Biochemist: The target is a WSC domain-containing protein from Owenia fusiformis, possibly a single domain of it: MIPTPICLAIVFYLGCFKDRAHVAGARDMDGLGLPHGFQHQEMTIEICTNYCRTRGFKYAGVQWAYSCYCADKFGKYGNAAESACKMACKGNPNQDCGGDERNGIFLVR

The starting minibinder has 68 residues: DEDEDFRYVEITLKLKDGLKPRAQVYPKYIKSVKDKKDLIKAYNAVVEEYDLNPKDFELISIRKVPKR

Predicted complex (target, then binder):
Amino acid sequence: MIPTPICLAIVFYLGCFKDRAHVAGARDMDGLGLPHGFQHQEMTIEICTNYCRTRGFKYAGVQWAYSCYCADKFGKYGNAAESACKMACKGNPNQDCGGDERNGIFLVR
Amino acid sequence: DEDEDFRYVEITLKLKDGLKPRAQVYPKYIKSVKDKKDLIKAYNAVVEEYDLNPKDFELISIRKVPKR
């Protein structure tokens, strides 16, 4: 049987959203319970969405070029300007991986 | 590949609940975007990949996003 390929070339972007990194327990997307999320020095949107999918979460948020957050809810602090989510992903310069205290949020499928 | 100057094709949908997700189709999946048929191919790939039912959304736009 051919394994179901994860489509690394198609992602479903939901927008740029505010986060709070410096107040304990205040993260917008805190499903992982990690204060600094899942970090990967070659982060791509697909790495983050796959990480969240295998853990059963509906949404993946990329932040600060290499951080990843997962959750079933988001938007606690509202939208941010799209210009605030333009940090290039460490693992793919053609992808945007959020910004400082800004989650670029993607649907996990 | 003459169309190496784009980052991805962006497809904006409107779901029944008012949410407007933006699918991003990267060059790995669609190697060249030269005309409208290439944009439609990217749209078809999103529909097929996510098993979307046309009754559940409205297509708003398809556009090529340039490199930064």
């Amino acid at each position: 049987m051919i394994p179901t390929p994860i489509c690394l070339a198609i992602v479903f972007y939901l927008g740029c959203f505010k986060d709070r990194a410096h107040v304990a327990g205040a993260r917008d997307m805190d499903g992982l319970g990690l204060p600094h999320g899942f970090q990967h020095q070659e982060m791509t949107i697909e790495i983050c969405t796959n990480y969240c999918r295998t853990r059963g979460f509906k949404y993946a948020g990329v932040q600060w070029a290499y951080s990843c957050y997962c959750a079933d809810k988001f938007g606690k602090y509202g939208n941010a300007a799209e210009s605030a989510c333009k940090m290039a992903c460490k693992g793919n310069p053609n992808q945007d991986c959020g910004g400082d205290e800004r989650n670029g949020i993607f649907l996990v499928r | 590949d003459e169309d190496e100057d784009f980052r991805y094709v962006e497809i904006t949908l409107k779901l029944k609940d008012g949410l407007k997700p933006r699918a991003q189709v990267y060059p790995k999946y669609i190697k060249s975007v030269k005309d409208k048929k290439d944009l439609i191919k990217a749209y078809n790939a999103v529909v097929e990949e996510y098993d979307l039912n046309p009754k559940d959304f409205e297509l708003i736009s398809i556009r090529k996003v340039p490199k930064r």

Where do they meet?

Structural biologist: All structures and outcomes here are computed, not measured. The binder's second strand pairs with the target backbone at Val11 and Tyr13, while its helix covers target Ile10 and Phe12. Binder Arg7 and Arg68 form salt bridges with Asp96 in a target loop.

Biochemist: What do Y26K, Y50K and K67S do together?

Structural biologist: Binder Tyr26 touches target Ala9 and Gln95, Tyr50 lies against target Ile10, Phe12 and Arg109, and Lys67 has no lasting partner. Predicted affinity decreases. The mutant has no reliable placement, possibly because two aromatic surfaces are gone.

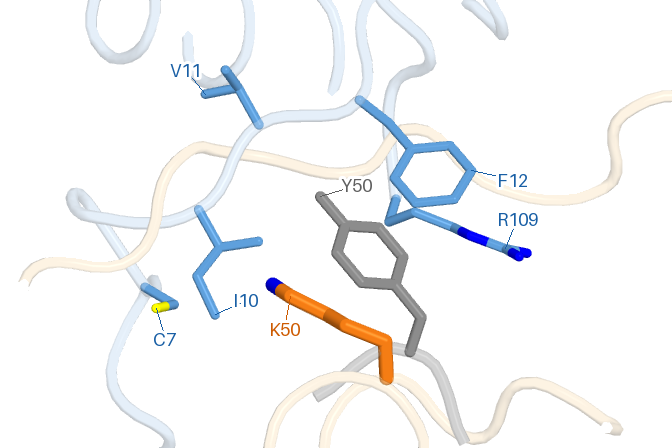
Y50K overlaid on the earlier pose near target Ile10, Phe12 and Arg109, with the old side chain gray, the new one orange and target residues blue. Only one of the repeated predictions is pictured each time, with dashes for its possible hydrogen bonds; the text counts only contacts that most of the models share.

Biochemist: And Y26Q, K28I and A45F?

Structural biologist: Binder Tyr26 shares a backbone hydrogen bond with target Ala9, while Lys28 and Ala45 only graze target Ala9 and Ile10, respectively. The modelled interface deteriorates sharply. No dependable complex emerges, and the three effects cannot be separated.

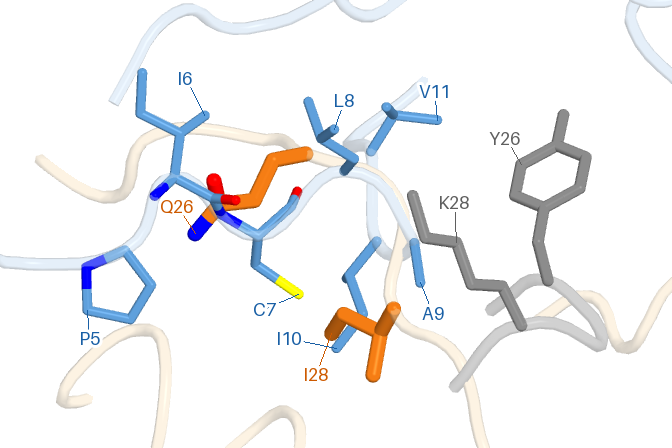
Y26Q and K28I overlaid on the earlier pose, beside target Pro5 through Val11.

Biochemist: What about R68M, at the binder's tail?

Structural biologist: Besides pairing with target Asp96, the arginine hydrogen-bonds to the target backbone at Pro93 and Gln95. Predicted affinity is essentially unchanged, so the starting design remains the current lead. Methionine finds no regular partner, suggesting those polar contacts add little net benefit, perhaps because water competes for them.

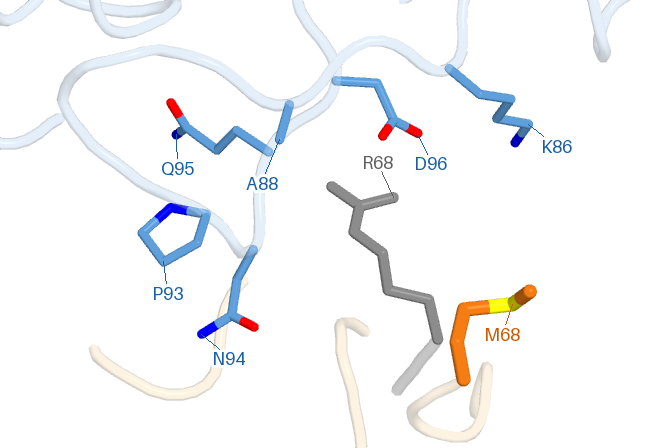
R68M beside target Pro93, Gln95 and Asp96.

Biochemist: How does Y29K fare?

Structural biologist: This binder loop tyrosine rests on target Cys7, Ala9 and Ile10. Predicted affinity increases, and the mutant becomes the current lead. Lysine still meets target Ala9 and Ile10. Its hydrocarbon stem may supply enough packing while its charge stays solvated, though the contacts alone don't explain the gain.

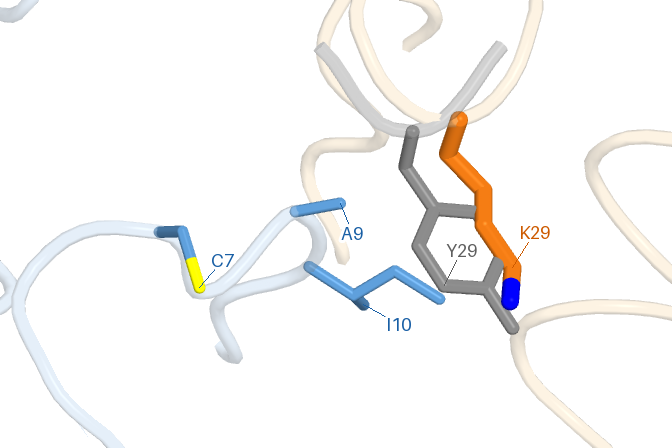
Y29K beside target Cys7, Ala9 and Ile10.

Biochemist: With Lys29 in the binder, what does Y8W do?

Structural biologist: Tyr8, on the binder's first strand, just brushes target Asn94 and Asp96. The replacement is expected to hurt binding badly. The docking becomes uncertain; the larger ring may disturb the binder's own packing.

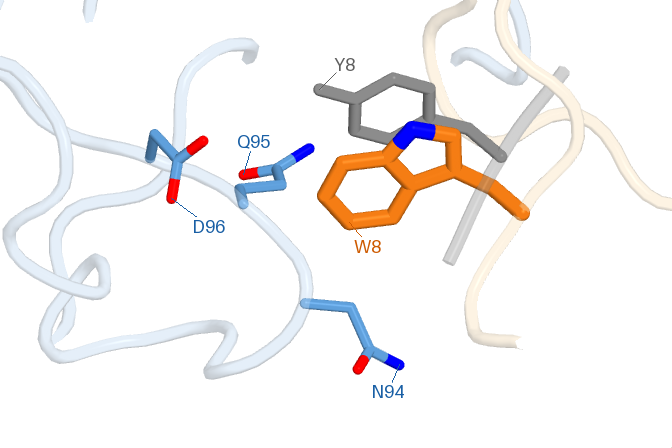
Y8W overlaid on the earlier pose, near target Asn94, Gln95 and Asp96.

Biochemist: And Y50E, in the binder's helix?

Structural biologist: The tyrosine covers target Ile10, Phe12 and Arg109 and hydrogen-bonds to the Ile10 backbone. Predicted affinity decreases steeply, with no convincing bound arrangement. A carboxylate probably suits this largely hydrophobic patch poorly, despite the nearby arginine.

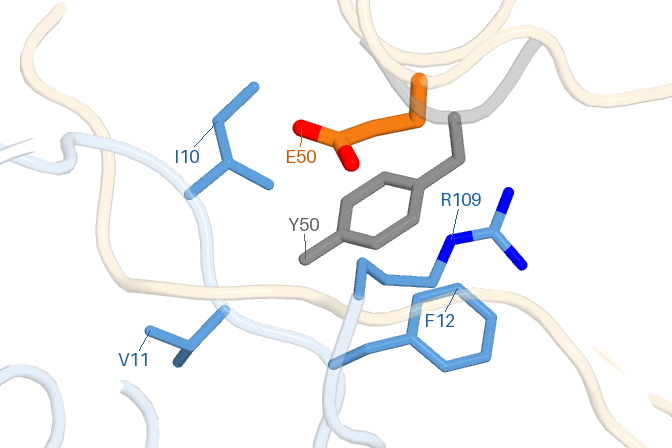
Y50E overlaid on the earlier pose, near target Ile10, Phe12 and Arg109.

Biochemist: What happens with V25W and K29W?

Structural biologist: Binder Val25 and Lys29 both touch target Ile10, and the lysine also reaches target Ala9. The pair is predicted to impair binding severely. The mutant cannot be placed with confidence, and either bulky ring might crowd this stretch.

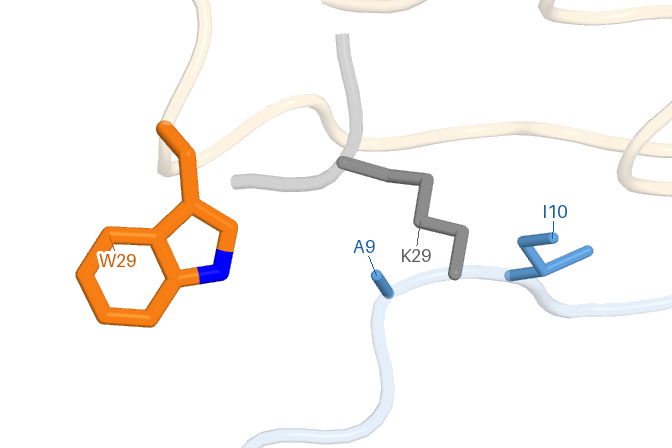
K29W overlaid on the earlier pose, beside target Ala9 and Ile10.

Biochemist: How about R7Q, Q24R and K29E?

Structural biologist: Binder Arg7 pairs with target Asp96, Gln24 lies along target Val11, and Lys29 leans on target Ala9 and Ile10. The modelled interface deteriorates. Binder Gln7 trades the salt bridge for a hydrogen bond, Arg24 keeps the strand pairing but approaches the target's positive Lys86, and Glu29 loses contact. Any of these could contribute.

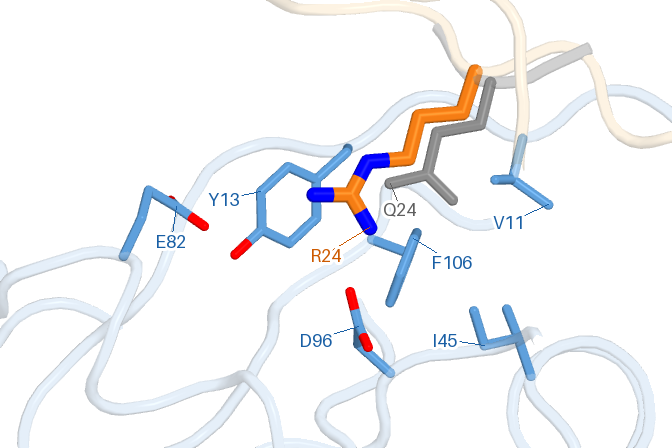
Q24R among target Val11, Tyr13 and Phe106.

Biochemist: What does R68E do?

Structural biologist: In the current lead, that arginine contacts target Ala88, Pro93, Gln95 and Asp96. A large decrease in predicted affinity follows, and the placement is unreliable. Since methionine is tolerated here, repulsion from target Asp96 is a likelier cause than the missing salt bridge.

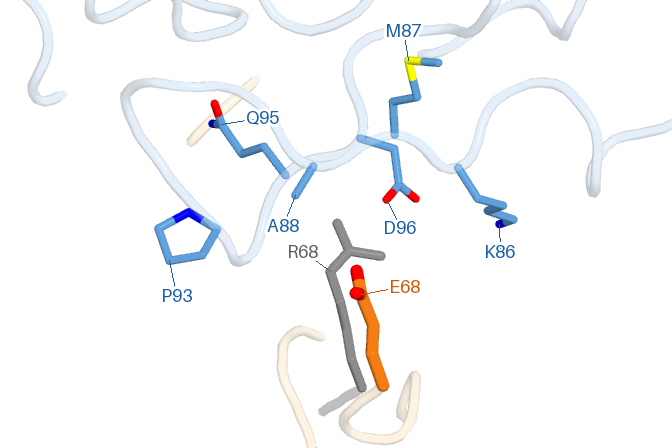
R68E overlaid on the earlier pose, near target Pro93, Gln95 and Asp96.

Biochemist: And P21S with Y50K?

Structural biologist: Binder Pro21, on the second strand, touches target Phe12, as does Tyr50. This combination is expected to hurt binding. Both new residues keep that contact, and lysine still touches target Ile10, but the tyrosine's hydrogen bonds and its contact with target Arg109 disappear. That loss may be responsible, although the serine could contribute.

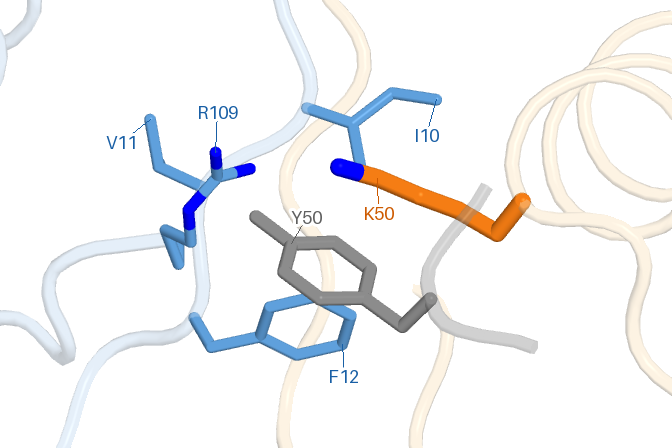
Y50K beside target Ile10, Phe12 and Arg109.

Biochemist: What about R7Y and V46I?

Structural biologist: Binder Arg7 meets target Asn94 and Asp96, while Val46 sits on target Ile10 and Phe12. The modelled interface deteriorates greatly, leaving no trustworthy geometry. A lost charge pair or extra bulk under the helix could account for it.

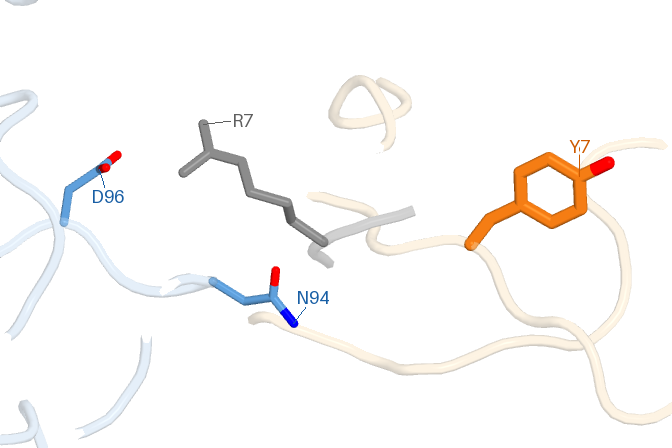
R7Y overlaid on the earlier pose, beside target Asn94 and Asp96.

Biochemist: How do P21V and Q24M fare?

Structural biologist: Binder Pro21 contacts target Phe12, and Gln24 both packs against target Val11 and bonds to its backbone. Together they are predicted to impair binding strongly. With no dependable structure, the cause is unclear, and neither replacement can be singled out.

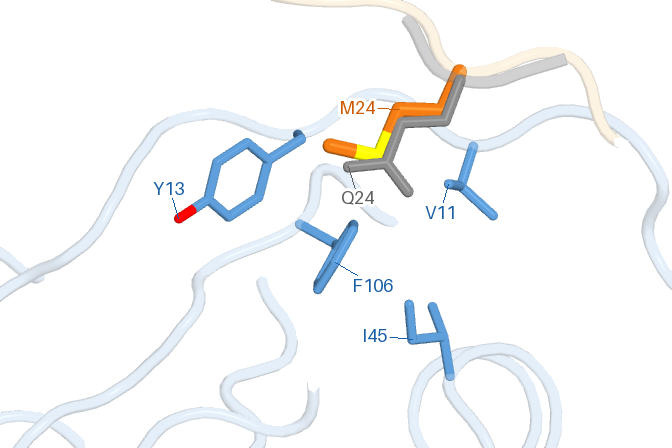
Q24M near target Val11, Tyr13, Ile45 and Phe106.

Biochemist: And K28E with V46A?

Structural biologist: Binder Lys28 skims target Ile6, Cys7 and Ala9, and Val46 rests on target Ile10 and Phe12. The pair is predicted to improve binding and joins Y29K in the current lead. Binder Glu28 hydrogen-bonds to target Asn92, and Ala46 keeps both hydrophobic partners. Binder Lys29 gains a salt bridge to target Glu46 and Gln24 reaches target Phe106, though Tyr26 loses its backbone bond to target Ala9. The smaller helix residue may let the binder settle differently, but either replacement could drive the gain.

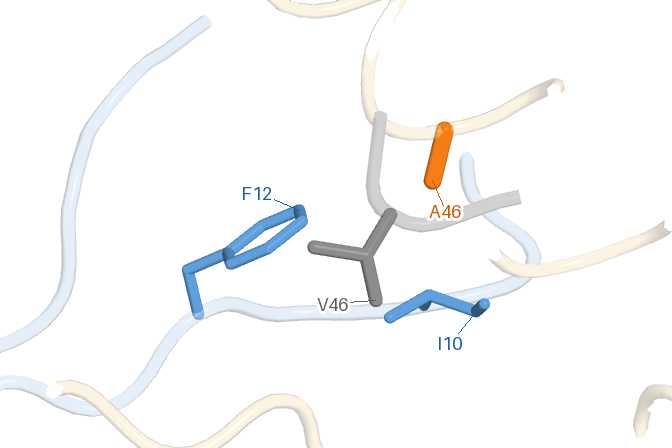
V46A beside target Ile10 and Phe12, with the old binder overlaid on the new pose.

Biochemist: From there, what do Y26P and A46V do?

Structural biologist: Binder Tyr26 now rests on target Gln95, and Ala46 on target Ile10 and Phe12. Predicted affinity holds about level, so neither is kept. Proline contacts target Leu8 and Ala9 instead, while valine keeps alanine's partners. Either small residue seems acceptable in the helix here.

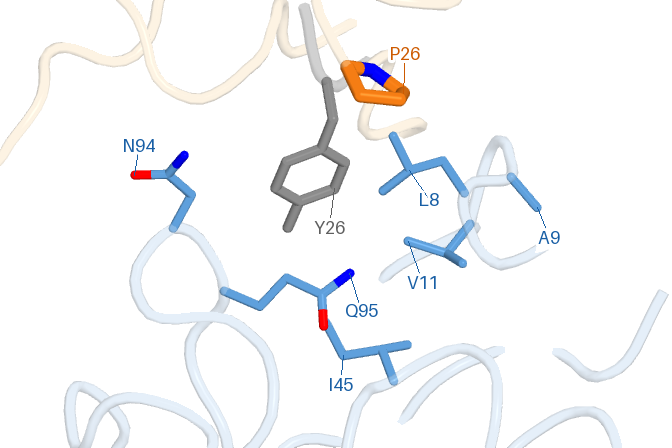
Y26P near target Leu8, Ala9 and Gln95.

Biochemist: And Y26P alone?

Structural biologist: Again it removes the tyrosine touching target Gln95. The modelled interface is about as good as before, and the current lead stands. Proline lies against target Leu8, Ala9 and Ile10, but binder Lys29 loses its salt bridge, so gains and losses may cancel.

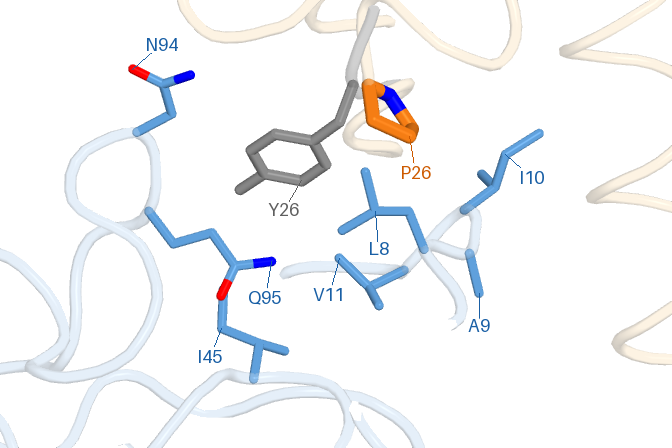
Y26P beside target Leu8, Ala9 and Ile10.

Biochemist: What about F6L and D51G?

Structural biologist: Both sit in binder loops without persistent target contact. Predicted affinity decreases. The new residues make no lasting contact either, yet binder Arg7, Gln24 and Lys29 each lose an interaction. The effect looks indirect, perhaps through a loosened fold.

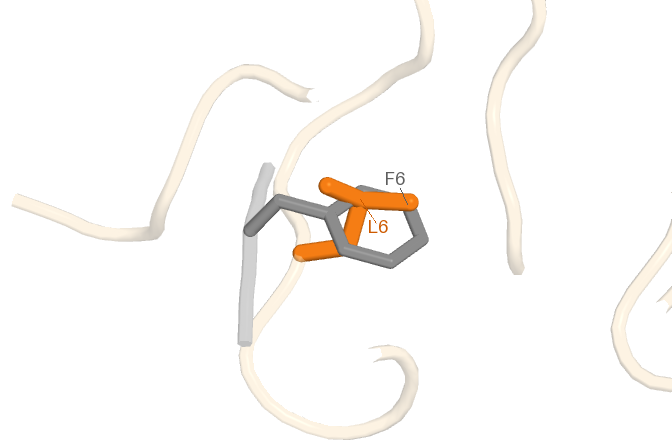
F6L, with no target residue near enough to be drawn.

Biochemist: What happens with P21V, Y26P and N44R?

Structural biologist: Binder Pro21 now only grazes target Tyr13 and Leu14, Tyr26 touches target Gln95, and the helix's Asn44 has no regular partner. Predicted affinity increases greatly, making this the current lead. Binder Val21 packs against target Phe12 and Leu14, Pro26 covers target Leu8 through Ile10, and Val47 gains contact with target Phe12. Binder Arg44 makes no persistent contact.

Broader hydrophobic coverage is a plausible reason. However, Y26P alone is neutral, and P21V also occurs in the strongly unfavorable mutant with Q24M, so the credit belongs to the combination in this background.

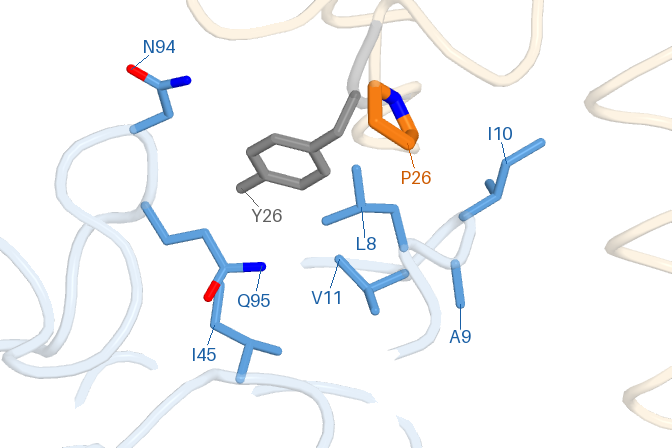
Y26P near target Leu8, Ala9, Ile10 and Gln95.

Biochemist: Which design is best overall?

Structural biologist: That one, with predicted binding far better than at the start. It carries P21V, Y26P, K28E, Y29K, N44R and V46A: DEDEDFRYVEITLKLKDGLKVRAQVPPEKIKSVKDKKDLIKAYRAAVEEYDLNPKDFELISIRKVPKR

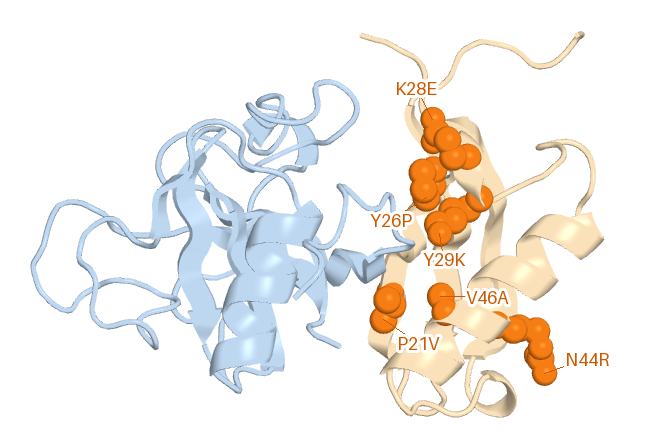
The final complex, with the target pale blue, the binder pale orange and side chains differing from the start as orange spheres.

Biochemist: So what does this target want from a binder?

Structural biologist: The predictions favor a strand paired through binder Arg22 and Gln24 with target Tyr13 and Val11, surrounded by compact nonpolar side chains. Binder Val21, Ala23, Val25, Pro26, Ala46 and Val47 cover the hydrophobic stretch from target Leu8 to Leu14. They also favor keeping binder Tyr50 against target Phe12 and Arg109, lysine at binder position 29, and probably Arg7 opposite target Asp96. Binder position 68 accepts arginine or methionine.

They disfavor glutamate at binder positions 50 and 68, and tryptophan at 8. Evidence from combined replacements also cautions against lysine at 50, tryptophans at 25 and 29, replacing binder Gln24, and assuming that loops outside the interface can change freely.